Biochemist: The starting design is a 63-residue minibinder against cell wall / vacuolar inhibitor of fructosidase 1 from Hibiscus trionum.

The target is: MSLGQLPYESTCKQTPFYDLCVSMLGSDPRGSSATVSELGLIAARSVFATASGTLYQIATLLRSATDPNLKKALSGCVDSYNTITKTDIPAAIEALETNNPKKAVSSAADAANEAQRCEDGFGGKSPVSDNNKMVHDRAVILQSIASLLH

The binder is: MRSAEMRAIIPFAYKAFKDFDTGDPTMKRLRKKLDDAENMSFEELQELMFEVLDLIIRNVMKQ

This is the structural model for those sequences.
């Protein structure tokens, strides 16, 4: 990679979400000179921030919900997003920092699966589809980046 | 150094704390920590967010 080339553009071509990846990695001032491992850390932090905001939104909906089926589905989302924020993303960050790309890949994959699990719990009537997609797609980007690290 | 996502976390933490504040001593301590969040590393901010998210979960699961 030559001097002055943006390293995240080449990396983002290896993900299924090129435009999102470029936006996400380009928003961090370190992205212009980051290694692939450092790009993974930027992506992981983005997943953490997005998942934290999503958990907040789920909590506000659960607090006001009266329908028992909606409450049950939202409670499942609390469990999913607790796993993402407290287990999956911290494990991915530690794995990237300790040069364990296989663990980073599996942790990111689980985060994407948990976001989808929350979405699926509503039977097609999810009030948080945009939130789930934001987290899911970012977790897939993280998974893709970590997969590049052999 | 702070990314856009890290900068978004700090206002979100204040909003979450305001919406879910029960007034207990843990929340008072966390509110004081939030005042220094701009100077935190990501690792420190992440640990703070674990505590904030735990309070949110505890609040909504009591209902």
């Amino acid at each position: 990679m030559s001097l002055g080339q943006l390293p995240y553009e080449s990396t983002c071509k290896q993900t299924p979400f090129y435009d999102l990846c470029v936006s996400m990695l380009g928003s961090d001032p370190r992205g212009s000179s980051a290694t692939v491992s450092e790009l993974g850390l930027i992506a992981a932090r983005s997943v953490f921030a997005t998942a934290s905001g999503t958990l907040y939104q789920i909590a506000t909906l659960l607090r006001s919900a009266t329908d028992p089926n909606l409450k049950k589905a939202l409670s499942g989302c609390v469990d999913s997003y607790n796993t993402i924020t407290k287990t999956d993303i911290p494990a991915a960050i530690e794995a990237l920092e300790t040069n364990n790309p296989k663990k980073a890949v599996s942790s990111a994959a689980d985060a994407a699966n948990e976001a989808q699990r929350c979405e699926d719990g509503f039977g097609g009537k999810s009030p948080v589809s945009d939130n789930n997609k934001m987290v899911h797609d970012r977790a897939v980007i993280l998974q893709s980046i970590a997969s590049l690290l052999h | 150094m702070r990314s856009a996502e890290m900068r978004a976390i700090i206002p979100f933490a204040y909003k979450a704390f305001k919406d879910f504040d029960t007034g207990d001593p843990t929340m008072k301590r966390l509110r004081k920590k939030l005042d220094d969040a701009e100077n935190m590393s990501f690792e420190e901010l992440q640990e703070l967010m674990f505590e904030v998210l735990d309070l949110i979960i505890r609040n909504v699961m009591k209902q």

How does it sit?

Structural biologist: All the structures and binding changes here are computed, and none is measured. The binder's first helix lies across target Ala49, Gly53 and Tyr56, and Phe20 in the following loop reaches target Arg63. Its third helix covers target Phe48, Leu55 and Val78, with binder Asp54 forming a salt bridge to target Lys86.

Biochemist: The first replacement is F50N, in the third helix, where phenylalanine touches target Phe48, Lys86 and Pro90. What happens?

Structural biologist: Predicted binding is improved, and this becomes the working design on which the next round builds. Asn50 keeps the first two contacts and hydrogen-bonds to the backbone of target Thr85. A smaller side chain may fit better here.

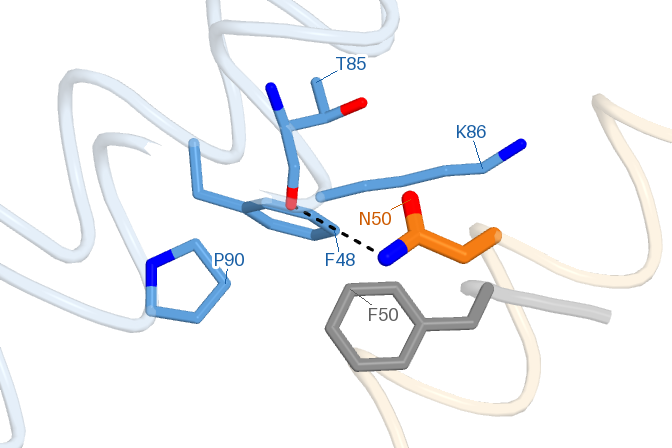
F50N, old side chain gray and new orange, with target Phe48, Thr85, Lys86 and Pro90 in blue. These views use one predicted model apiece and draw its polar contacts as dashes; the description keeps to bonds found in a majority of the models.

Biochemist: What about R2E, M49Y and I57L? Arg2 grazes target Pro29, Met49 meets target Phe48, and Ile57 covers target Leu55, Ala59 and Val78.

Structural biologist: Predicted affinity falls, so they are dropped. Glu2 pairs with target Arg45 and Leu57 keeps its partners, but Tyr49 trades target Phe48 for Ser52. That lost hydrophobic contact is one possible cause.

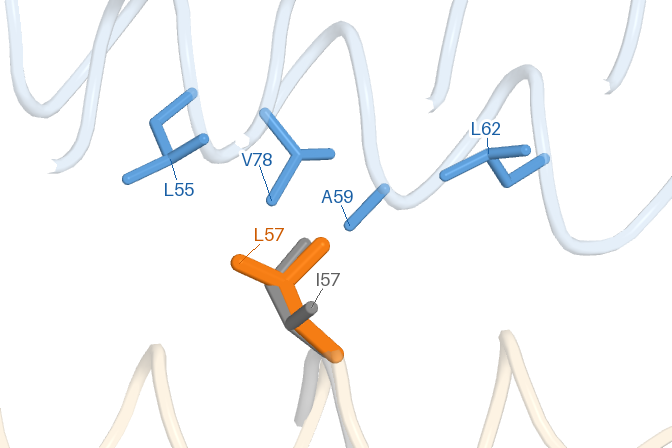
I57L beside target Leu55, Ala59, Leu62 and Val78.

Biochemist: And F20E, where the ring rests on target Tyr56, Ala59, Thr60 and Arg63?

Structural biologist: Predicted binding is essentially unchanged, and Phe20 stays. Glu20 makes a salt bridge to target Arg63, which may offset the lost packing.

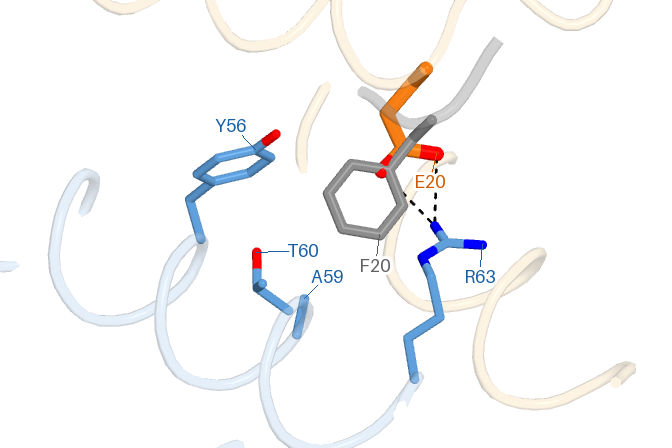
F20E with target Tyr56, Ala59, Thr60 and Arg63.

Biochemist: Next come S3V, L53Q and I57K. Ser3 touches target Asp28, Leu53 meets target Ser52, Leu55 and Tyr56, and Ile57 sits on the neighboring hydrophobic patch.

Structural biologist: Predicted binding is greatly reduced, and the set is discarded. The binder cannot be placed reliably, so there are no contacts to interpret. Burying an amide and a charge against hydrophobic residues is plausibly costly.

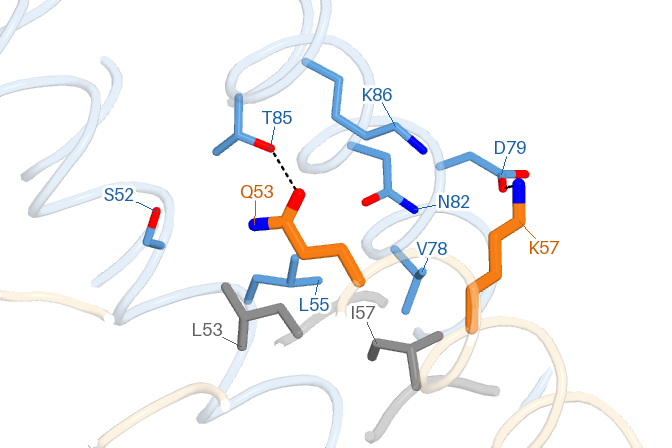
L53Q and I57K with target residues including Ser52, Leu55 and Val78.

Biochemist: How do I9E, Q46D and V60L fare? The old residues touch target Ala49, Phe48, and Leu62 with Arg63, respectively.

Structural biologist: Predicted affinity falls steeply, with no dependable binding geometry, and none is kept. Two carboxylates facing nonpolar surface could be responsible, though the larger Leu60 may contribute.

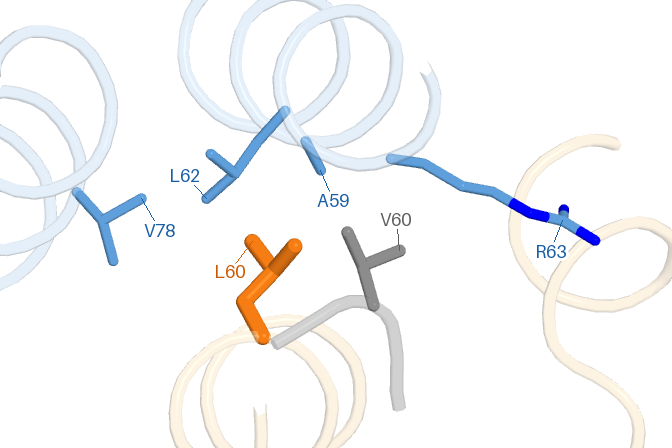
V60L near target Ala59, Leu62, Arg63 and Val78.

Biochemist: Then R2L with N50L? Arg2 hardly reaches the target, while Asn50 has that backbone hydrogen bond.

Structural biologist: Predicted binding holds level, so the working design stands. Leu2 has no lasting contact, and Leu50 lies against target Phe48, Thr85 and Lys86. The hydrogen bond seems dispensable, suggesting that size matters more at position 50.

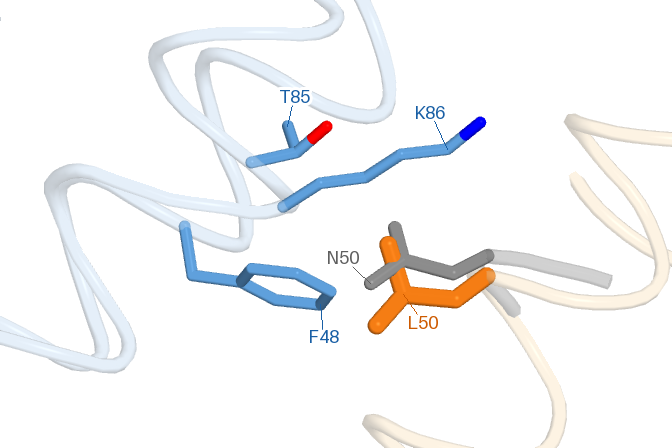
N50L against target Phe48, Thr85 and Lys86.

Biochemist: What does I57L do alone, over target Leu55, Ala59 and Val78?

Structural biologist: It leaves predicted binding about the same and is not adopted. Leu57 keeps all three contacts, and binder Met61 gains target Leu62, Ser75 and Val78. Either aliphatic shape seems acceptable, which points to M49Y or R2E in the second round.

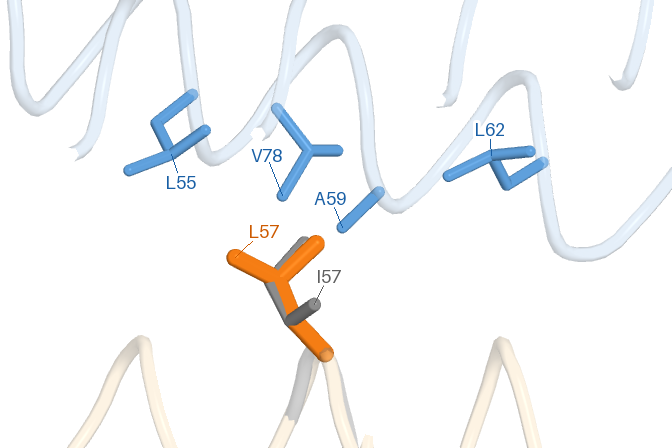
I57L among target Leu55, Ala59, Leu62 and Val78.

Biochemist: And S3K with A16F? Ser3 lies by target Asp28, and Ala16, in the first helix, by target Tyr56.

Structural biologist: Predicted affinity falls sharply, and both are left behind. Lys3 finds no stable partner, Phe16 only brushes target Arg63, and binder Asp19 loses its hydrogen bonds to target Tyr56 and Arg63. The ring may be too bulky for this spot.

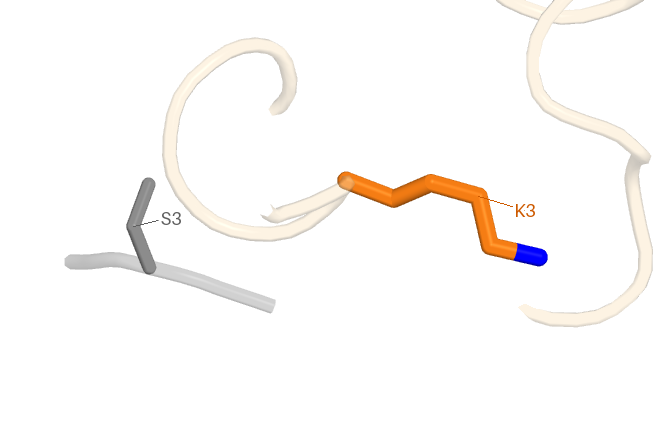
S3K, with the old binder laid onto the new pose and no target residue near enough to draw.

Biochemist: What of M6L with L53Q? Met6 skims target Arg45, and Leu53 covers target Ser52, Leu55 and Tyr56.

Structural biologist: Predicted binding is reduced, so neither stays. Leu6 makes no steady contact. Gln53 hydrogen-bonds to target Ser52 and still meets target Leu55, but binder Ile57 loses that leucine. The new bond probably cannot repay the weaker hydrophobic packing.

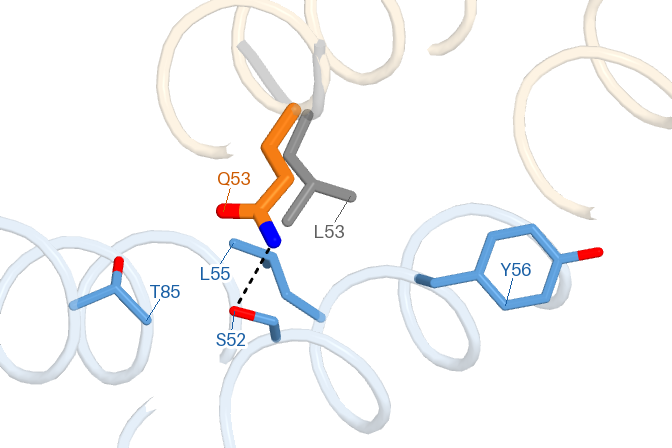
L53Q with target Ser52, Leu55, Tyr56 and Thr85.

Biochemist: Now R2L comes with Q46M, replacing the barely engaged arginine and a glutamine on target Phe48.

Structural biologist: There is no real change in predicted affinity, and neither is carried forward. Leu2 stays free, while Met46 reaches target Phe48, Pro90 and Ile93. The contacts do not explain why this broader packing brings no gain.

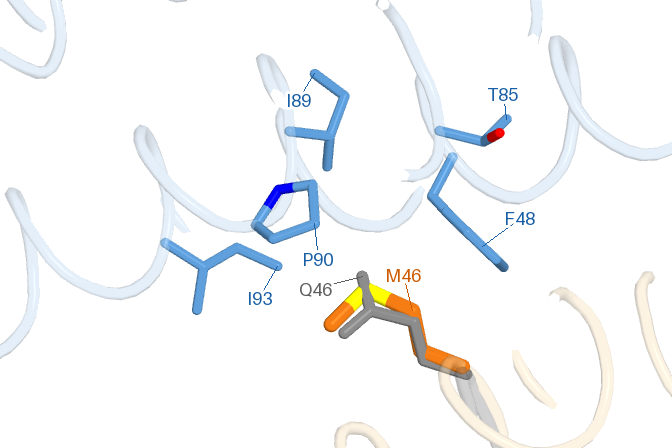
Q46M near target Phe48, Thr85, Ile89, Pro90 and Ile93.

Biochemist: How about A4P, F12N and K15M in the first helix? Ala4 grazes target Ser27, Phe12 covers target Ser52, Gly53 and Tyr56, and Lys15 just reaches that tyrosine.

Structural biologist: Predicted affinity rises, and all three enter the working design. Pro4 meets target Ser27 and Asp28, Met15 lies on target Tyr56, and Asn12 only skims target Gly53. Binder Met49 also gains target Ser52. Methionine may suit the aromatic ring better than lysine, but no single replacement can take the credit.

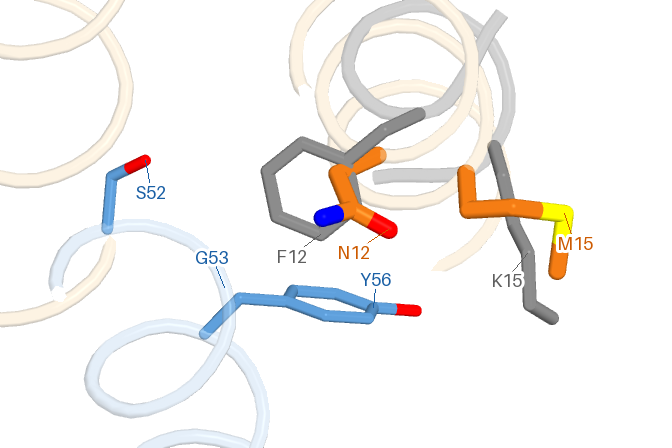
F12N and K15M beside target Ser52, Gly53 and Tyr56.

Biochemist: Then M15K, A16I and F20P? All three old residues touch target Tyr56, and Phe20 also spans target Ala59, Thr60 and Arg63.

Structural biologist: This round reduces predicted binding and is set aside. Lys15 and Ile16 still reach the tyrosine, but Pro20 holds nothing. Losing the ring without a substitute contact may outweigh a new salt bridge from binder Asp19 to target Arg63.

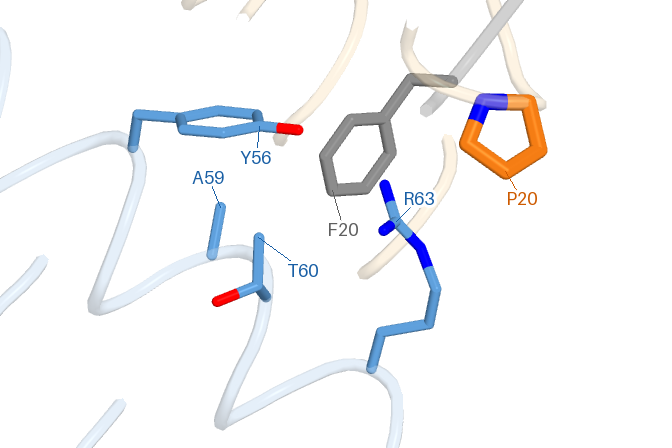
F20P with target Tyr56, Ala59, Thr60 and Arg63.

Biochemist: And R2L with A16L? Arg2 now has no regular partner, and Ala16 touches target Tyr56.

Structural biologist: Predicted binding is improved, and both join the working design. Leu16 rests on target Tyr56, as binder Asn12 now does, while Leu2 stays unengaged. Fuller cover of the tyrosine is a likely reason, although A16L is not isolated here.

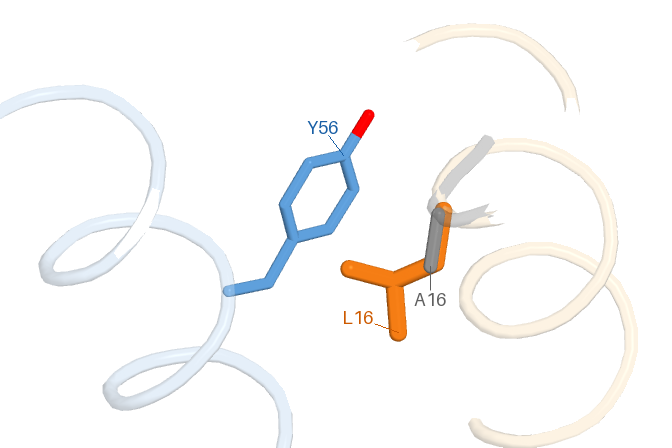
A16L beside target Tyr56.

Biochemist: What does M49F do alone, where methionine touches target Phe48 and Ser52?

Structural biologist: It brings a large fall in predicted affinity, so Met49 stays. Phe49 keeps both partners, but binder Asn12 and Met15 lose target Tyr56, and binder Met61 loses target Leu62. A rigid ring may shift the whole interface, which would also fit the earlier tyrosine result.

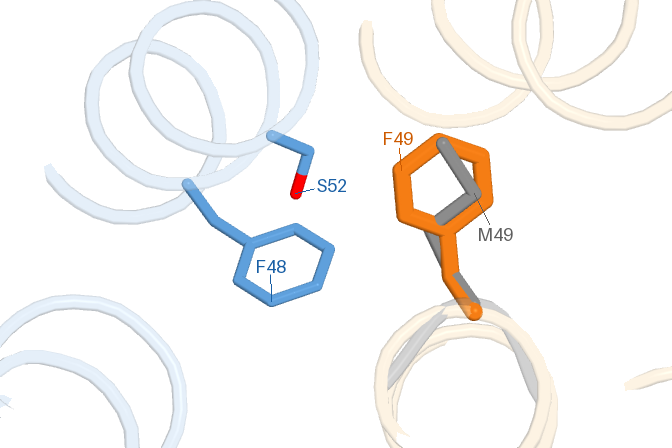
M49F against target Phe48 and Ser52.

Biochemist: Next are I9V and M61F. Ile9 meets target Phe48 and Ala49, and Met61 meets target Leu62, Ser75 and Val78.

Structural biologist: Predicted binding is much reduced, and the pair is dropped. Val9 retains only target Ala49, while Phe61 keeps all three partners. Valine may be too short, the ring too rigid, or both.

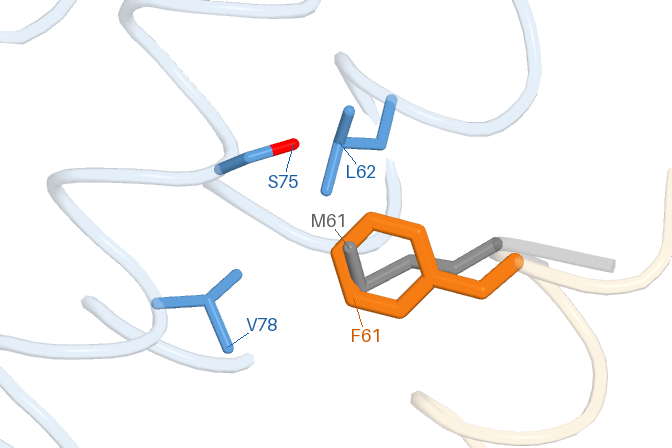
M61F among target Leu62, Ser75 and Val78.

Biochemist: What if I9V comes with A13S and M49F? Ile9 and Met49 share target Phe48, and Ala13 has no consistent target contact.

Structural biologist: Predicted affinity falls far below that of the working design, which stands. Val9 only grazes target Ala49 and Gly53, Ser13 stays unengaged, and Phe49 keeps just target Phe48. M49F alone is damaging enough that this says little about the other two.

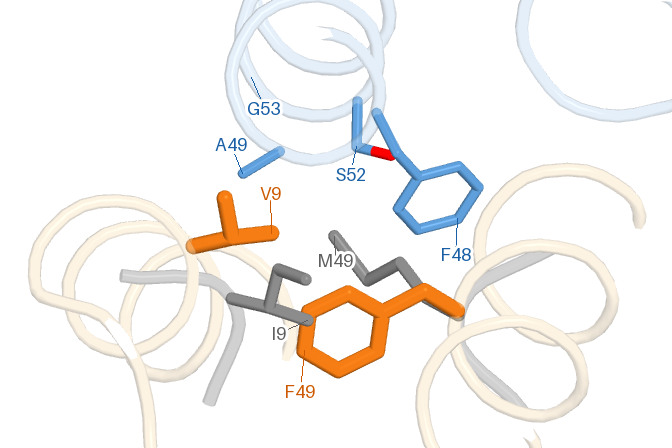
I9V and M49F with target Phe48, Ala49, Ser52 and Gly53.

Biochemist: And P4R, E5Y and E43D? Pro4 touches target Asp28. Glu5 lies on target Arg45 near that same acid, and Glu43 is close to target Glu97.

Structural biologist: Predicted binding is reduced, and none is retained. Arg4 moves to target Ser27, Tyr5 to target Met24 and Ser46, and Asp43 has no firm contact. Relieving like-charge repulsion apparently does not make up for the rearranged packing.

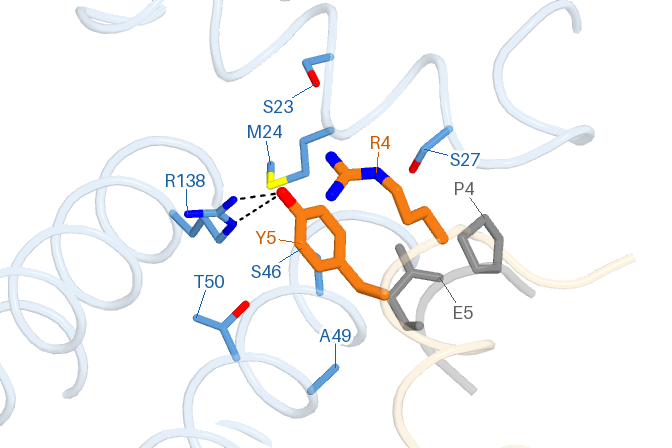
E5Y and P4R near target residues including Met24, Ser27 and Ser46.

Biochemist: How about F20L with V60A? Phe20 covers target Tyr56, Ala59 and Arg63, and Val60 touches target Leu62 and Arg63.

Structural biologist: The fall in predicted affinity is large, so both are rejected. Leu20 disengages, Ala60 exchanges target Leu62 for Ala59, and binder Asp19 loses its backbone hydrogen bond to target Arg63. Shrinking both side chains probably leaves this end underpacked.

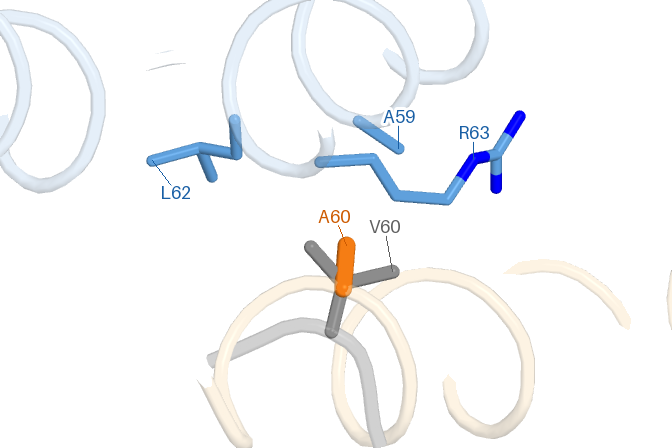
V60A beside target Ala59, Leu62 and Arg63.

Biochemist: And L53I with M61F? Leu53 rests on target Ser52 and Leu55, and Met61 on target Leu62, Ser75 and Val78.

Structural biologist: Predicted binding is strongly reduced, and neither is kept. Ile53 holds both partners, but Phe61 loses target Ser75 and binder Met49 loses target Ser52. Branching next to the helix backbone or the stiff ring could disturb the fit.

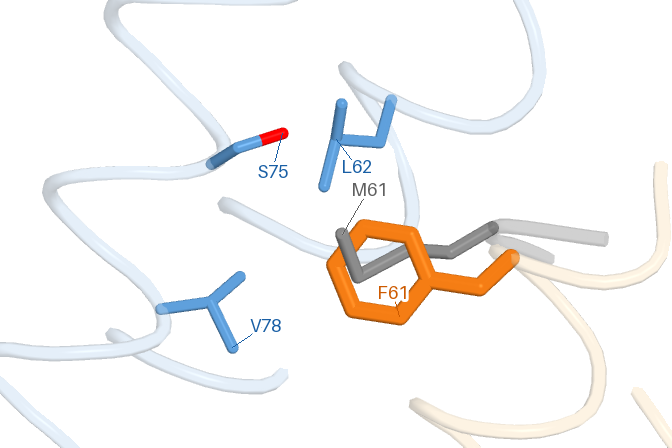
M61F with target Leu62, Ser75 and Val78.

Biochemist: Which design comes out best?

Structural biologist: The one carrying R2L, A4P, F12N, K15M, A16L and F50N. Its predicted binding is greatly improved over the start, and its interface is modelled with confidence.

Its sequence is: MLSPEMRAIIPNAYMLFKDFDTGDPTMKRLRKKLDDAENMSFEELQELMNEVLDLIIRNVMKQ

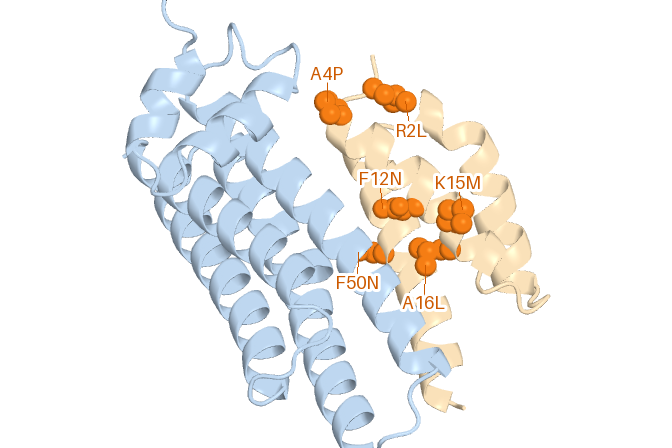
The final complex, target pale blue and binder pale orange, with side chains that differ from the start as orange spheres.

Biochemist: So what does this target want from a binder?

Structural biologist: The predictions favor mostly aliphatic side chains over its hydrophobic surface: binder Ile9 and Met49 on target Phe48, binder Leu53 on target Leu55, and isoleucine or leucine at 57, with Val60 and Met61, around target Leu62 and Val78. Binder Phe42 and the Asp54 salt bridge persist, though neither is varied. Position 50 does better with asparagine or leucine than with phenylalanine.

Around target Tyr56, they favor binder Met15 and Leu16 alongside Asn12 and the hydrogen-bonding Asp19, though those replacements arrive in groups. Position 20 seems to need a hold on target Arg63, through either a ring or a carboxylate.

The clearest thing to avoid is an aromatic ring at binder position 49. Combined replacements also argue against rings at 16 and 61, polar or charged residues at 9, 53 and 57, and shorter side chains at 9 and 60. An extra hydrogen bond or salt bridge does not by itself guarantee better predicted binding.